Fitting a minibinder to a helical patch of adenylate kinase

The site on this Bacillota adenylate kinase poses a problem of mixed chemistry: greasy isoleucine and leucine side chains lie beside lysines and an aspartate, mostly on helices. A binder must cover the nonpolar surface while accommodating the charges around it.

Target sequence: MQRIIVIGCPGSGKSTFSKILHDITKIHLVHLDRLYWNDDGTTVDQRVFMEKLKKEIKKAQWIIDGNYSSTMEFRMKYCDTIFFLDYPLDICLEGINLRKGKQRSDLPYIEATEKEDEKFINYIKKYDVESRPKTISLLKKYSDKKIIIFKNRNEATNFLKDLLNKQSKNSR

Starting binder, 65 residues: NMTPSERERRARMKRRLRRRLKELIAMSNGDEEDRSHIRNIRELLRNNELELAEIVVEILARKVQ

Predicted complex (target, then binder):
Amino acid sequence: MQRIIVIGCPGSGKSTFSKILHDITKIHLVHLDRLYWNDDGTTVDQRVFMEKLKKEIKKAQWIIDGNYSSTMEFRMKYCDTIFFLDYPLDICLEGINLRKGKQRSDLPYIEATEKEDEKFINYIKKYDVESRPKTISLLKKYSDKKIIIFKNRNEATNFLKDLLNKQSKNSR
Amino acid sequence: NMTPSERERRARMKRRLRRRLKELIAMSNGDEEDRSHIRNIRELLRNNELELAEIVVEILARKVQ
């Protein structure tokens, strides 16, 4: 696997999985959120976002994490491997609540407005109805790719452990 | 959902991983790759992602040892 996408609902731990996959494989990691969001909280327009994405996809090896459904098929066309963190909605909601309930040393302020939280939670709740069916359809269209689906956090963790152990045997 | 016994076991694991991290930091030459692993381990420990933290601790251990 050399050109990898990582997809799944918000709160599934895509970024965490991708970072560890990068640490094991040494393949360059691109977070789609870093291509889309500026440091000041504004966003780039779709044209600029697509230009940035095209530059990354031209490279021989990459890990790209994020959903961004408008560009998902483009990424699937050029990838060789797809990780789909397909967790039940309650697991994804729990992941968001755990981060919100903890004081993070890298965040000077964790109080999101209640209205913004409600919007984000509603987006996640609608994932199964609006986003997931589209993702499943694309996975069927690109079934010639290596597709790895995780149904819970333990499966993703065990995959990473097994990958690390396999690398140890090969790298001696 | 965790029992008191499970909570205690995870607390011991977290302390063990923190001690191991300190040892590995002392062995590190301080390059950017090591610093990146250390930041990731610290975030994972802070979030009680202990099983994932253990994976990255092993990755760092293989590099510095």

All structures and binding effects here are computed, and only experiments could confirm them. Each variant is made from the best design so far and compared with it. Substitutions are always in the binder.

1. Val56, on binder helix 3, rests against the target's Ile20. Does p.Val56Ala make the binder stickier? No, it is predicted to be about equally sticky, and the starting design stays. Alanine makes no lasting contact, while the binder's His37 gains a hydrogen bond to target Asp23, which may offset the loss.

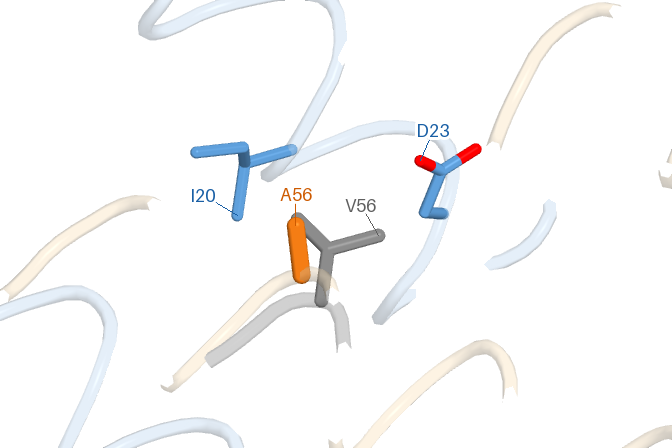
p.Val56Ala near target Ile20 and Asp23, with the old side chain gray, the new one orange and target residues blue. Here and below, any dashes link polar atoms that lie close in one sampled model; some don't hold up in repeat predictions, and the text doesn't count them.

2. Ile59, on helix 3, contacts target Asp23, Ile24 and Leu164. Is p.Ile59Thr expected to keep, gain or lose binding? It is likely to lose a great deal, and is discarded. No reliable bound arrangement emerges, perhaps because a hydroxyl is poorly suited to sitting between two nonpolar side chains.

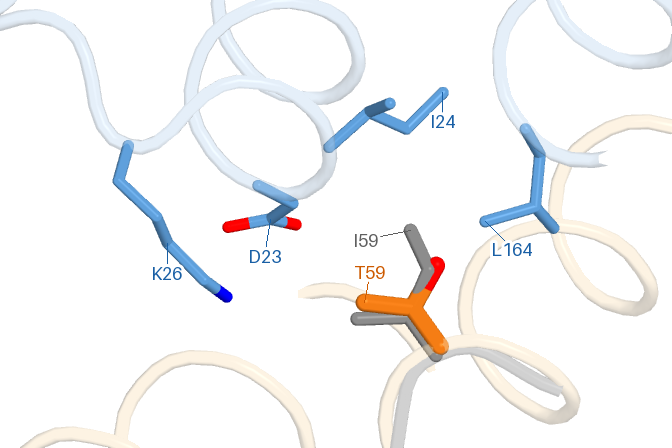
p.Ile59Thr with target Asp23, Ile24 and Leu164.

3. Arg62, late in helix 3, lies against target Leu164 and hydrogen-bonds to its backbone. With p.Arg62Pro, does binding drop? Yes, predicted binding drops steeply, so arginine stays. The complex cannot be modelled with confidence. Proline lacks arginine's reach and a backbone NH, so it probably disturbs both contact and helix.

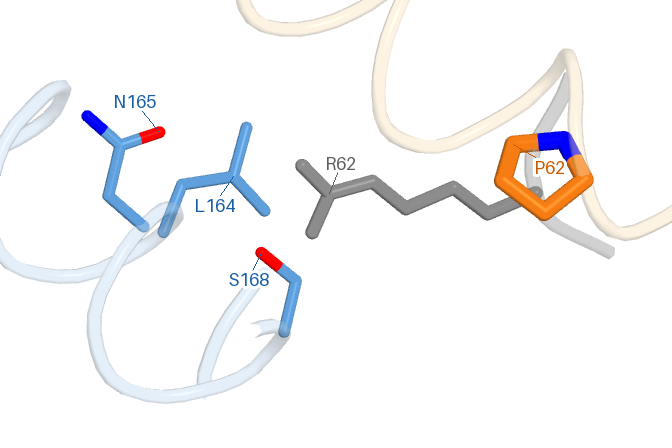
p.Arg62Pro with target Leu164, Asn165 and Ser168.

4. Ile59 still meets target Asp23, Ile24 and Leu164. What does p.Ile59Val do to binding? It greatly enhances predicted binding and is carried forward. Valine retains Ile24 and Leu164, and new hydrogen bonds link binder His37 to target Asp23 and Lys26, and binder Glu43 to target Ser105. Shedding one carbon while staying nonpolar may let the helices seat better.

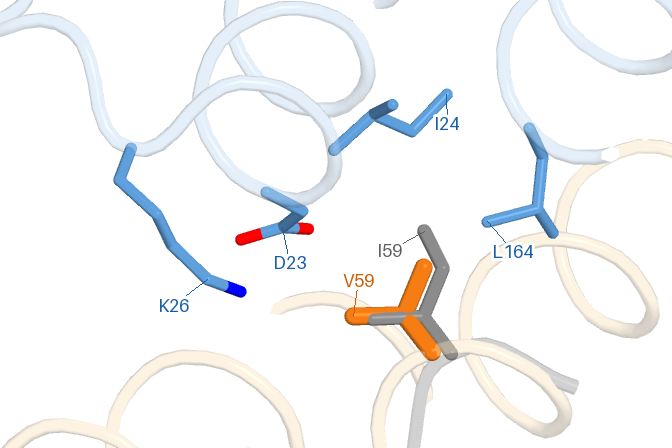
p.Ile59Val with target Asp23, Ile24, Lys26 and Leu164.

5. Arg62 keeps its packing and backbone hydrogen bond at target Leu164. If p.Arg62Ser were made, would binding suffer? Yes, severely in the prediction, and the substitution is dropped. Serine finds no stable partner on the target and is probably too short to cover Leu164.

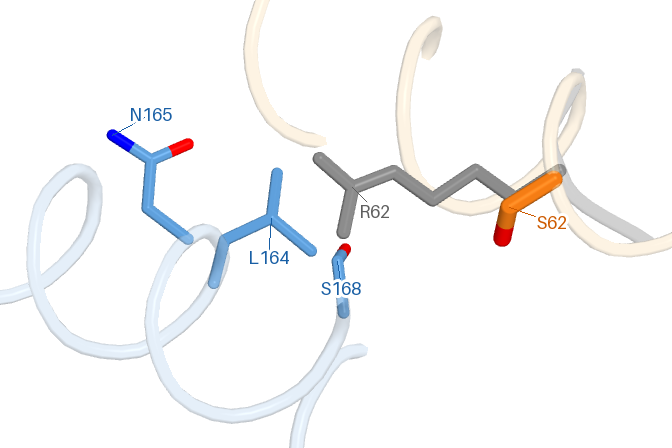
p.Arg62Ser with target Leu164, Asn165 and Ser168.

6. Glu43, on helix 2, forms a salt bridge with target Lys19 and a hydrogen bond with Ser105. Does p.Glu43Met make the binder stickier? No, it is modelled as less sticky, so glutamate remains. Methionine only grazes Lys19, and giving up both polar interactions for so little packing may explain the decline.

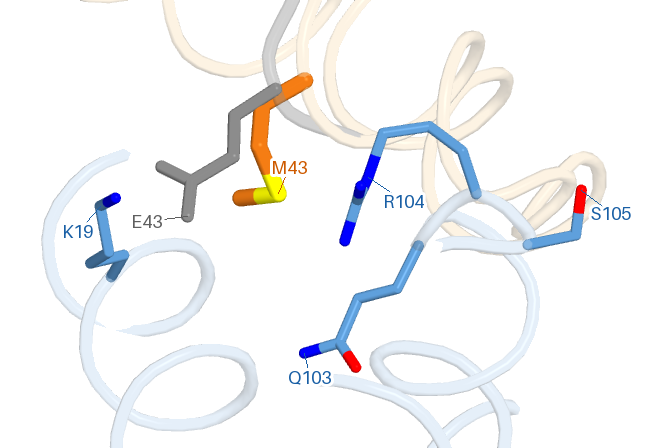
p.Glu43Met with target Lys19, Arg104 and Ser105.

7. His37, on helix 2, leans on target Asp23 and hydrogen-bonds to it and to Lys26. Should p.His37Lys keep, gain or lose binding? It is likely to lose binding and is set aside. Lysine still touches Asp23 but makes neither hydrogen bond, and the binder's Glu43 and Val56 lose contact with target Ser105 and Asp23, respectively. A flexible cation near Lys26 may fit less well than the compact ring.

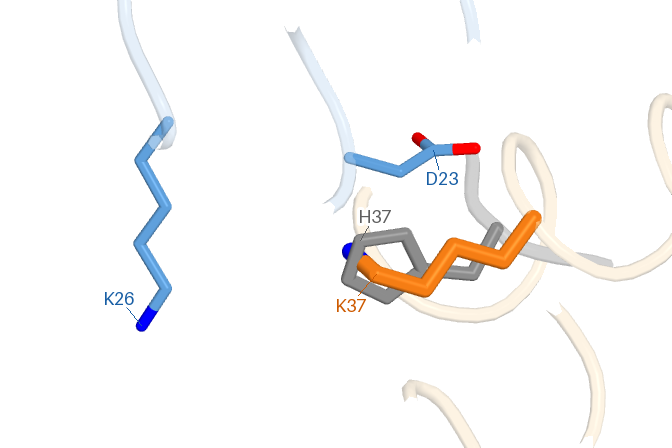
p.His37Lys with target Asp23 and Lys26.

8. Asn40, on helix 2, hydrogen-bonds to target Asp23. With p.Asn40Glu, does binding drop? No, predicted binding climbs, and this variant becomes the best design so far. Glutamate puts a negative charge near the negative Asp23, and binder Val59 gains contact with that aspartate. Meanwhile binder His37 loses its bond to Lys26, and Glu43 its links to Lys19 and Ser105. These contacts do not explain the gain, though glutamate's greater preference for helices could contribute.

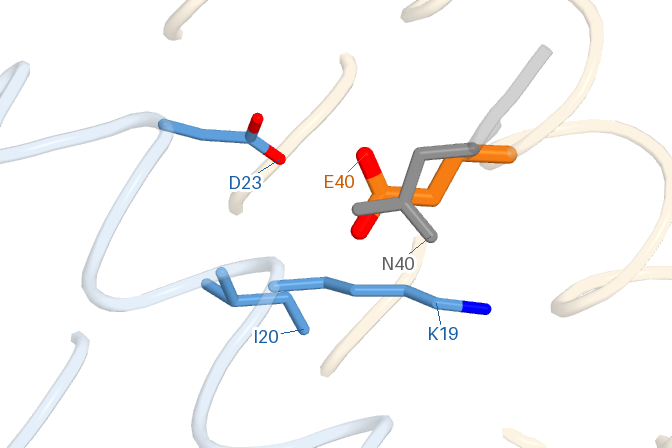
p.Asn40Glu with target Lys19, Ile20 and Asp23.

9. Glu58, on helix 3, lies against target Leu164. What does p.Glu58Met do to binding? It impairs computed binding and is not kept. Methionine touches the same leucine, so the contacts offer no explanation; a greasier side chain beside a greasy partner is not automatically an improvement.

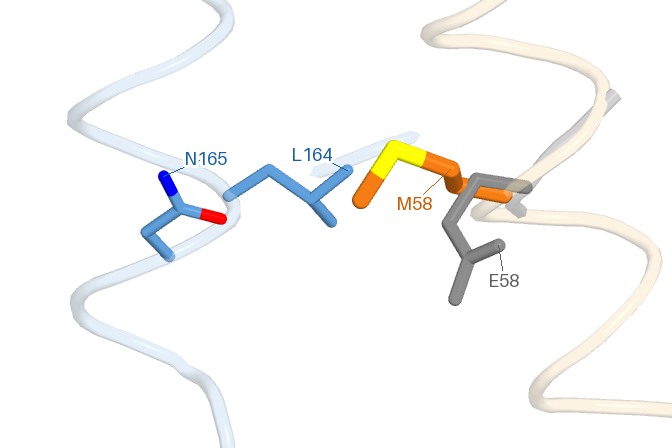
p.Glu58Met with target Leu164 and Asn165.

10. Leu52, on helix 3, contacts target Ile20 and Thr157. If p.Leu52Asn were made, would binding suffer? No, it is expected to hold roughly steady, and leucine stays. Asparagine still meets Ile20 and hydrogen-bonds to Thr157, while binder Ile55 also reaches Ile20. The threonine's hydroxyl apparently makes a polar neighbor acceptable.

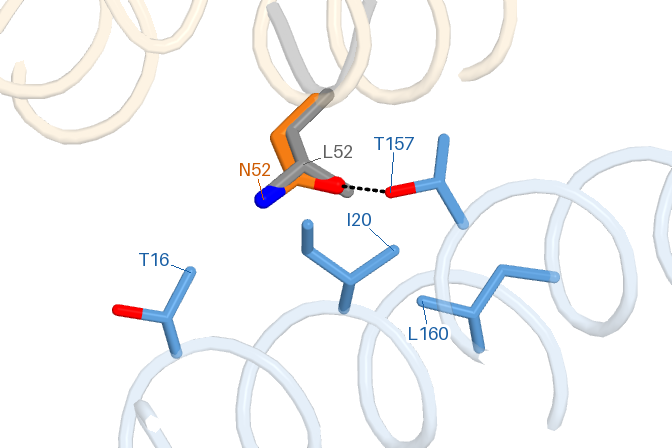
p.Leu52Asn with target Ile20 and Thr157.

11. Ile55, on helix 3, nestles against target Leu160 and Lys161. Does p.Ile55Met make the binder stickier? No, it is predicted to be far less sticky, and is rejected. Methionine adds contacts with Thr157 and Leu164, but binder Val59 loses Leu164. The longer chain may crowd out its neighbor, spoiling the fit despite touching more of the target.

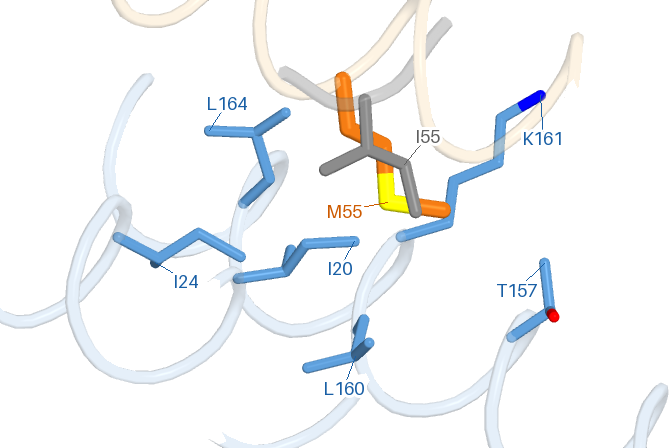
p.Ile55Met with target Thr157, Leu160, Lys161 and Leu164.

12. Val59 now sits against target Asp23 and Leu164. Is p.Val59Lys likely to keep, gain or lose binding? A heavy loss is predicted, so valine stays. No dependable placement of the binder is found. Although Asp23 offers an opposite charge, lysine is probably too long and polar for this spot.

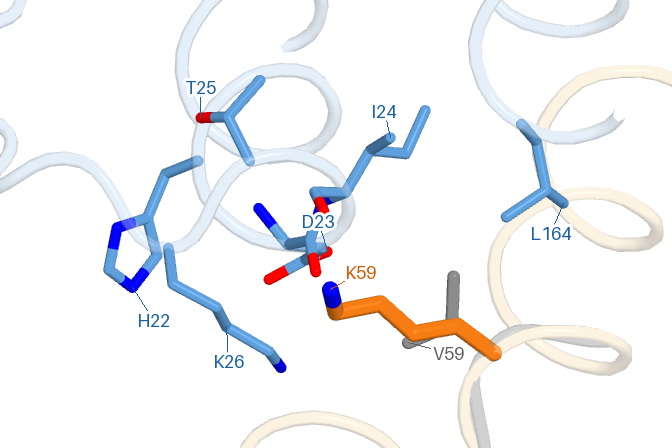
p.Val59Lys overlaid on the earlier design's pose, with target Asp23, Ile24 and Leu164.

13. Leu44, on helix 2, only brushes target Thr16 and Ile20. With p.Leu44Pro, does binding drop? Yes, computed binding drops sharply, and the variant is discarded. Its position on the target is uncertain. With so little direct contact to lose, distortion of the helix is the likelier cause.

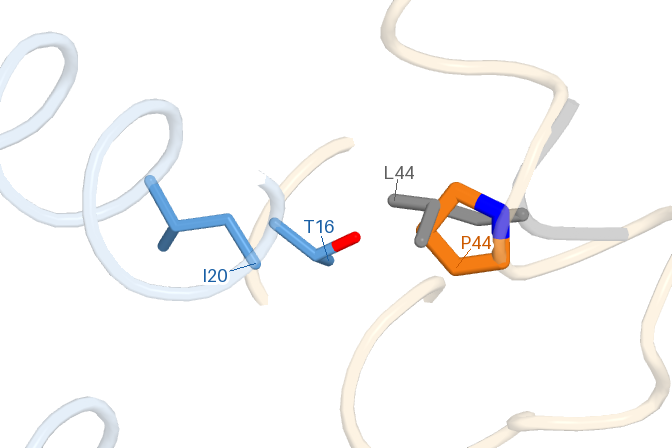
p.Leu44Pro with target Thr16 and Ile20.

14. Val59 has target Asp23 and Leu164 as its partners. What does p.Val59Asn do to binding? It strongly impairs predicted binding and is left behind. Asparagine touches Leu164 and hydrogen-bonds to the backbone of Asp23, but that bond presumably cannot repay the cost of shielding an amide from water. Threonine, lysine and asparagine together suggest that polarity is unwelcome here.

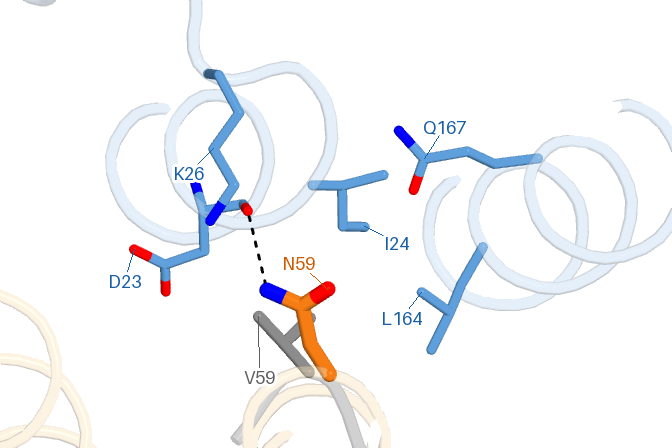
p.Val59Asn with target Asp23, Ile24 and Leu164.

15. Leu44 lightly touches target Thr16 and Ile20. If p.Leu44Val were made, would binding suffer? Yes, it is expected to suffer, so leucine remains. Valine skims only Thr16. Like proline, though more mildly, it is a poorer helix former than leucine, suggesting that this position supports the binder's own structure.

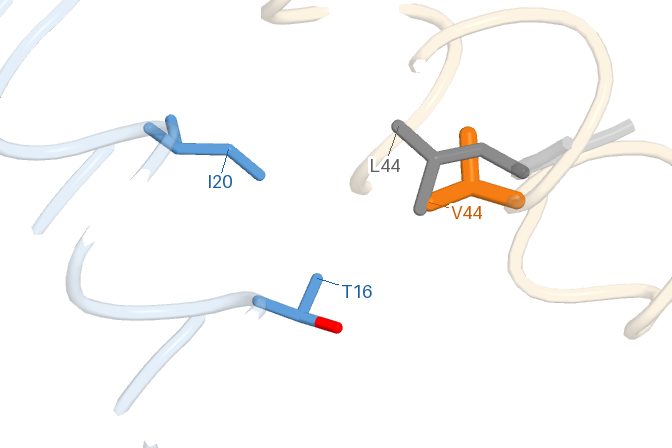
p.Leu44Val with target Thr16 and Ile20.

16. Arg62 hydrogen-bonds to the backbone of target Leu164 and lies against Leu164 and Ser168. Does p.Arg62Leu make the binder stickier? No, it is modelled as about equally sticky, and arginine stays. Leucine makes only glancing contact with both residues. Since serine and proline fare so poorly, bulk and helix compatibility may matter more than the hydrogen bond.

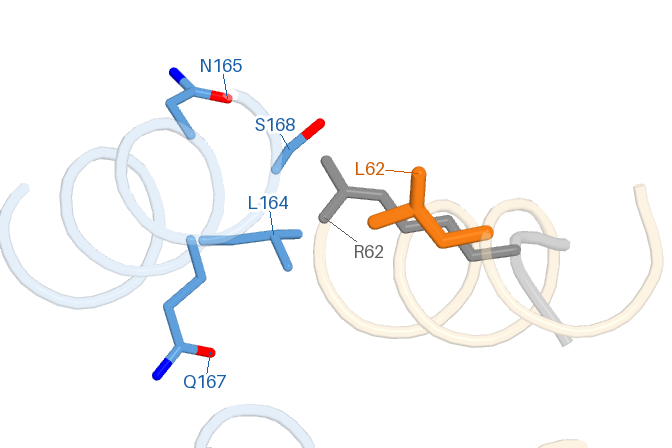
p.Arg62Leu with target Leu164 and Ser168.

17. Glu51, on helix 3, just grazes target Thr157. Should p.Glu51Lys keep, gain or lose binding? It is likely to keep about the same binding, and is not adopted. Lysine rests more fully on Thr157, but charge seems to matter little at this peripheral position.

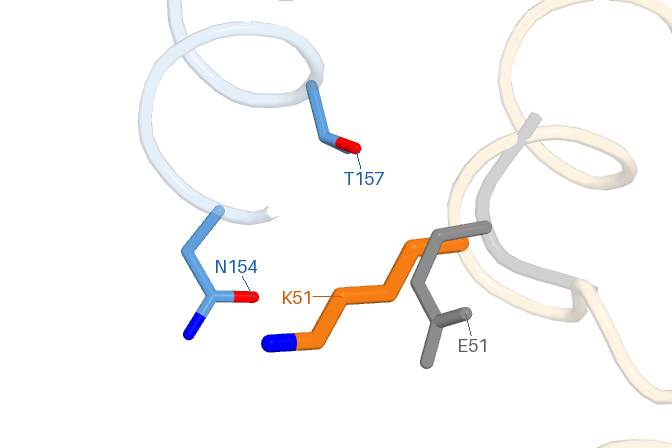
p.Glu51Lys with target Asn154 and Thr157.

The best design overall is variant 8, carrying p.Ile59Val + p.Asn40Glu. Its interface is modelled with confidence, and its predicted binding is far better than that of the start.

Final binder: NMTPSERERRARMKRRLRRRLKELIAMSNGDEEDRSHIREIRELLRNNELELAEIVVEVLARKVQ

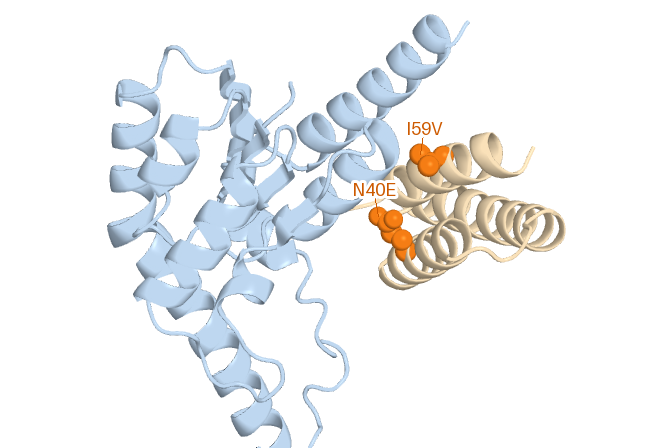
The final complex, with the target pale blue, the binder pale orange and the side chains from p.Ile59Val + p.Asn40Glu as orange spheres.

The predictions favor compact, branched, nonpolar side chains where binder helix 3 meets the target's Ile20, Leu160 and Leu164 region. Valine is preferred at binder position 59, and isoleucine over methionine at 55. Position 62 favors a sizeable residue, arginine or leucine, near target Leu164, and 58 favors glutamate over methionine. Binder positions 51, 52 and 56 are more forgiving, accepting lysine, asparagine and alanine, respectively.

Along helix 2, the predictions favor His37 and Glu40 beside target Asp23, glutamate at 43 and leucine at 44. Binder Glu33 pairs with target Lys26, though its importance is untested. They argue against polar residues at 59, serine at 62, proline in either contacting helix, and assuming that extra contacts mean a better fit.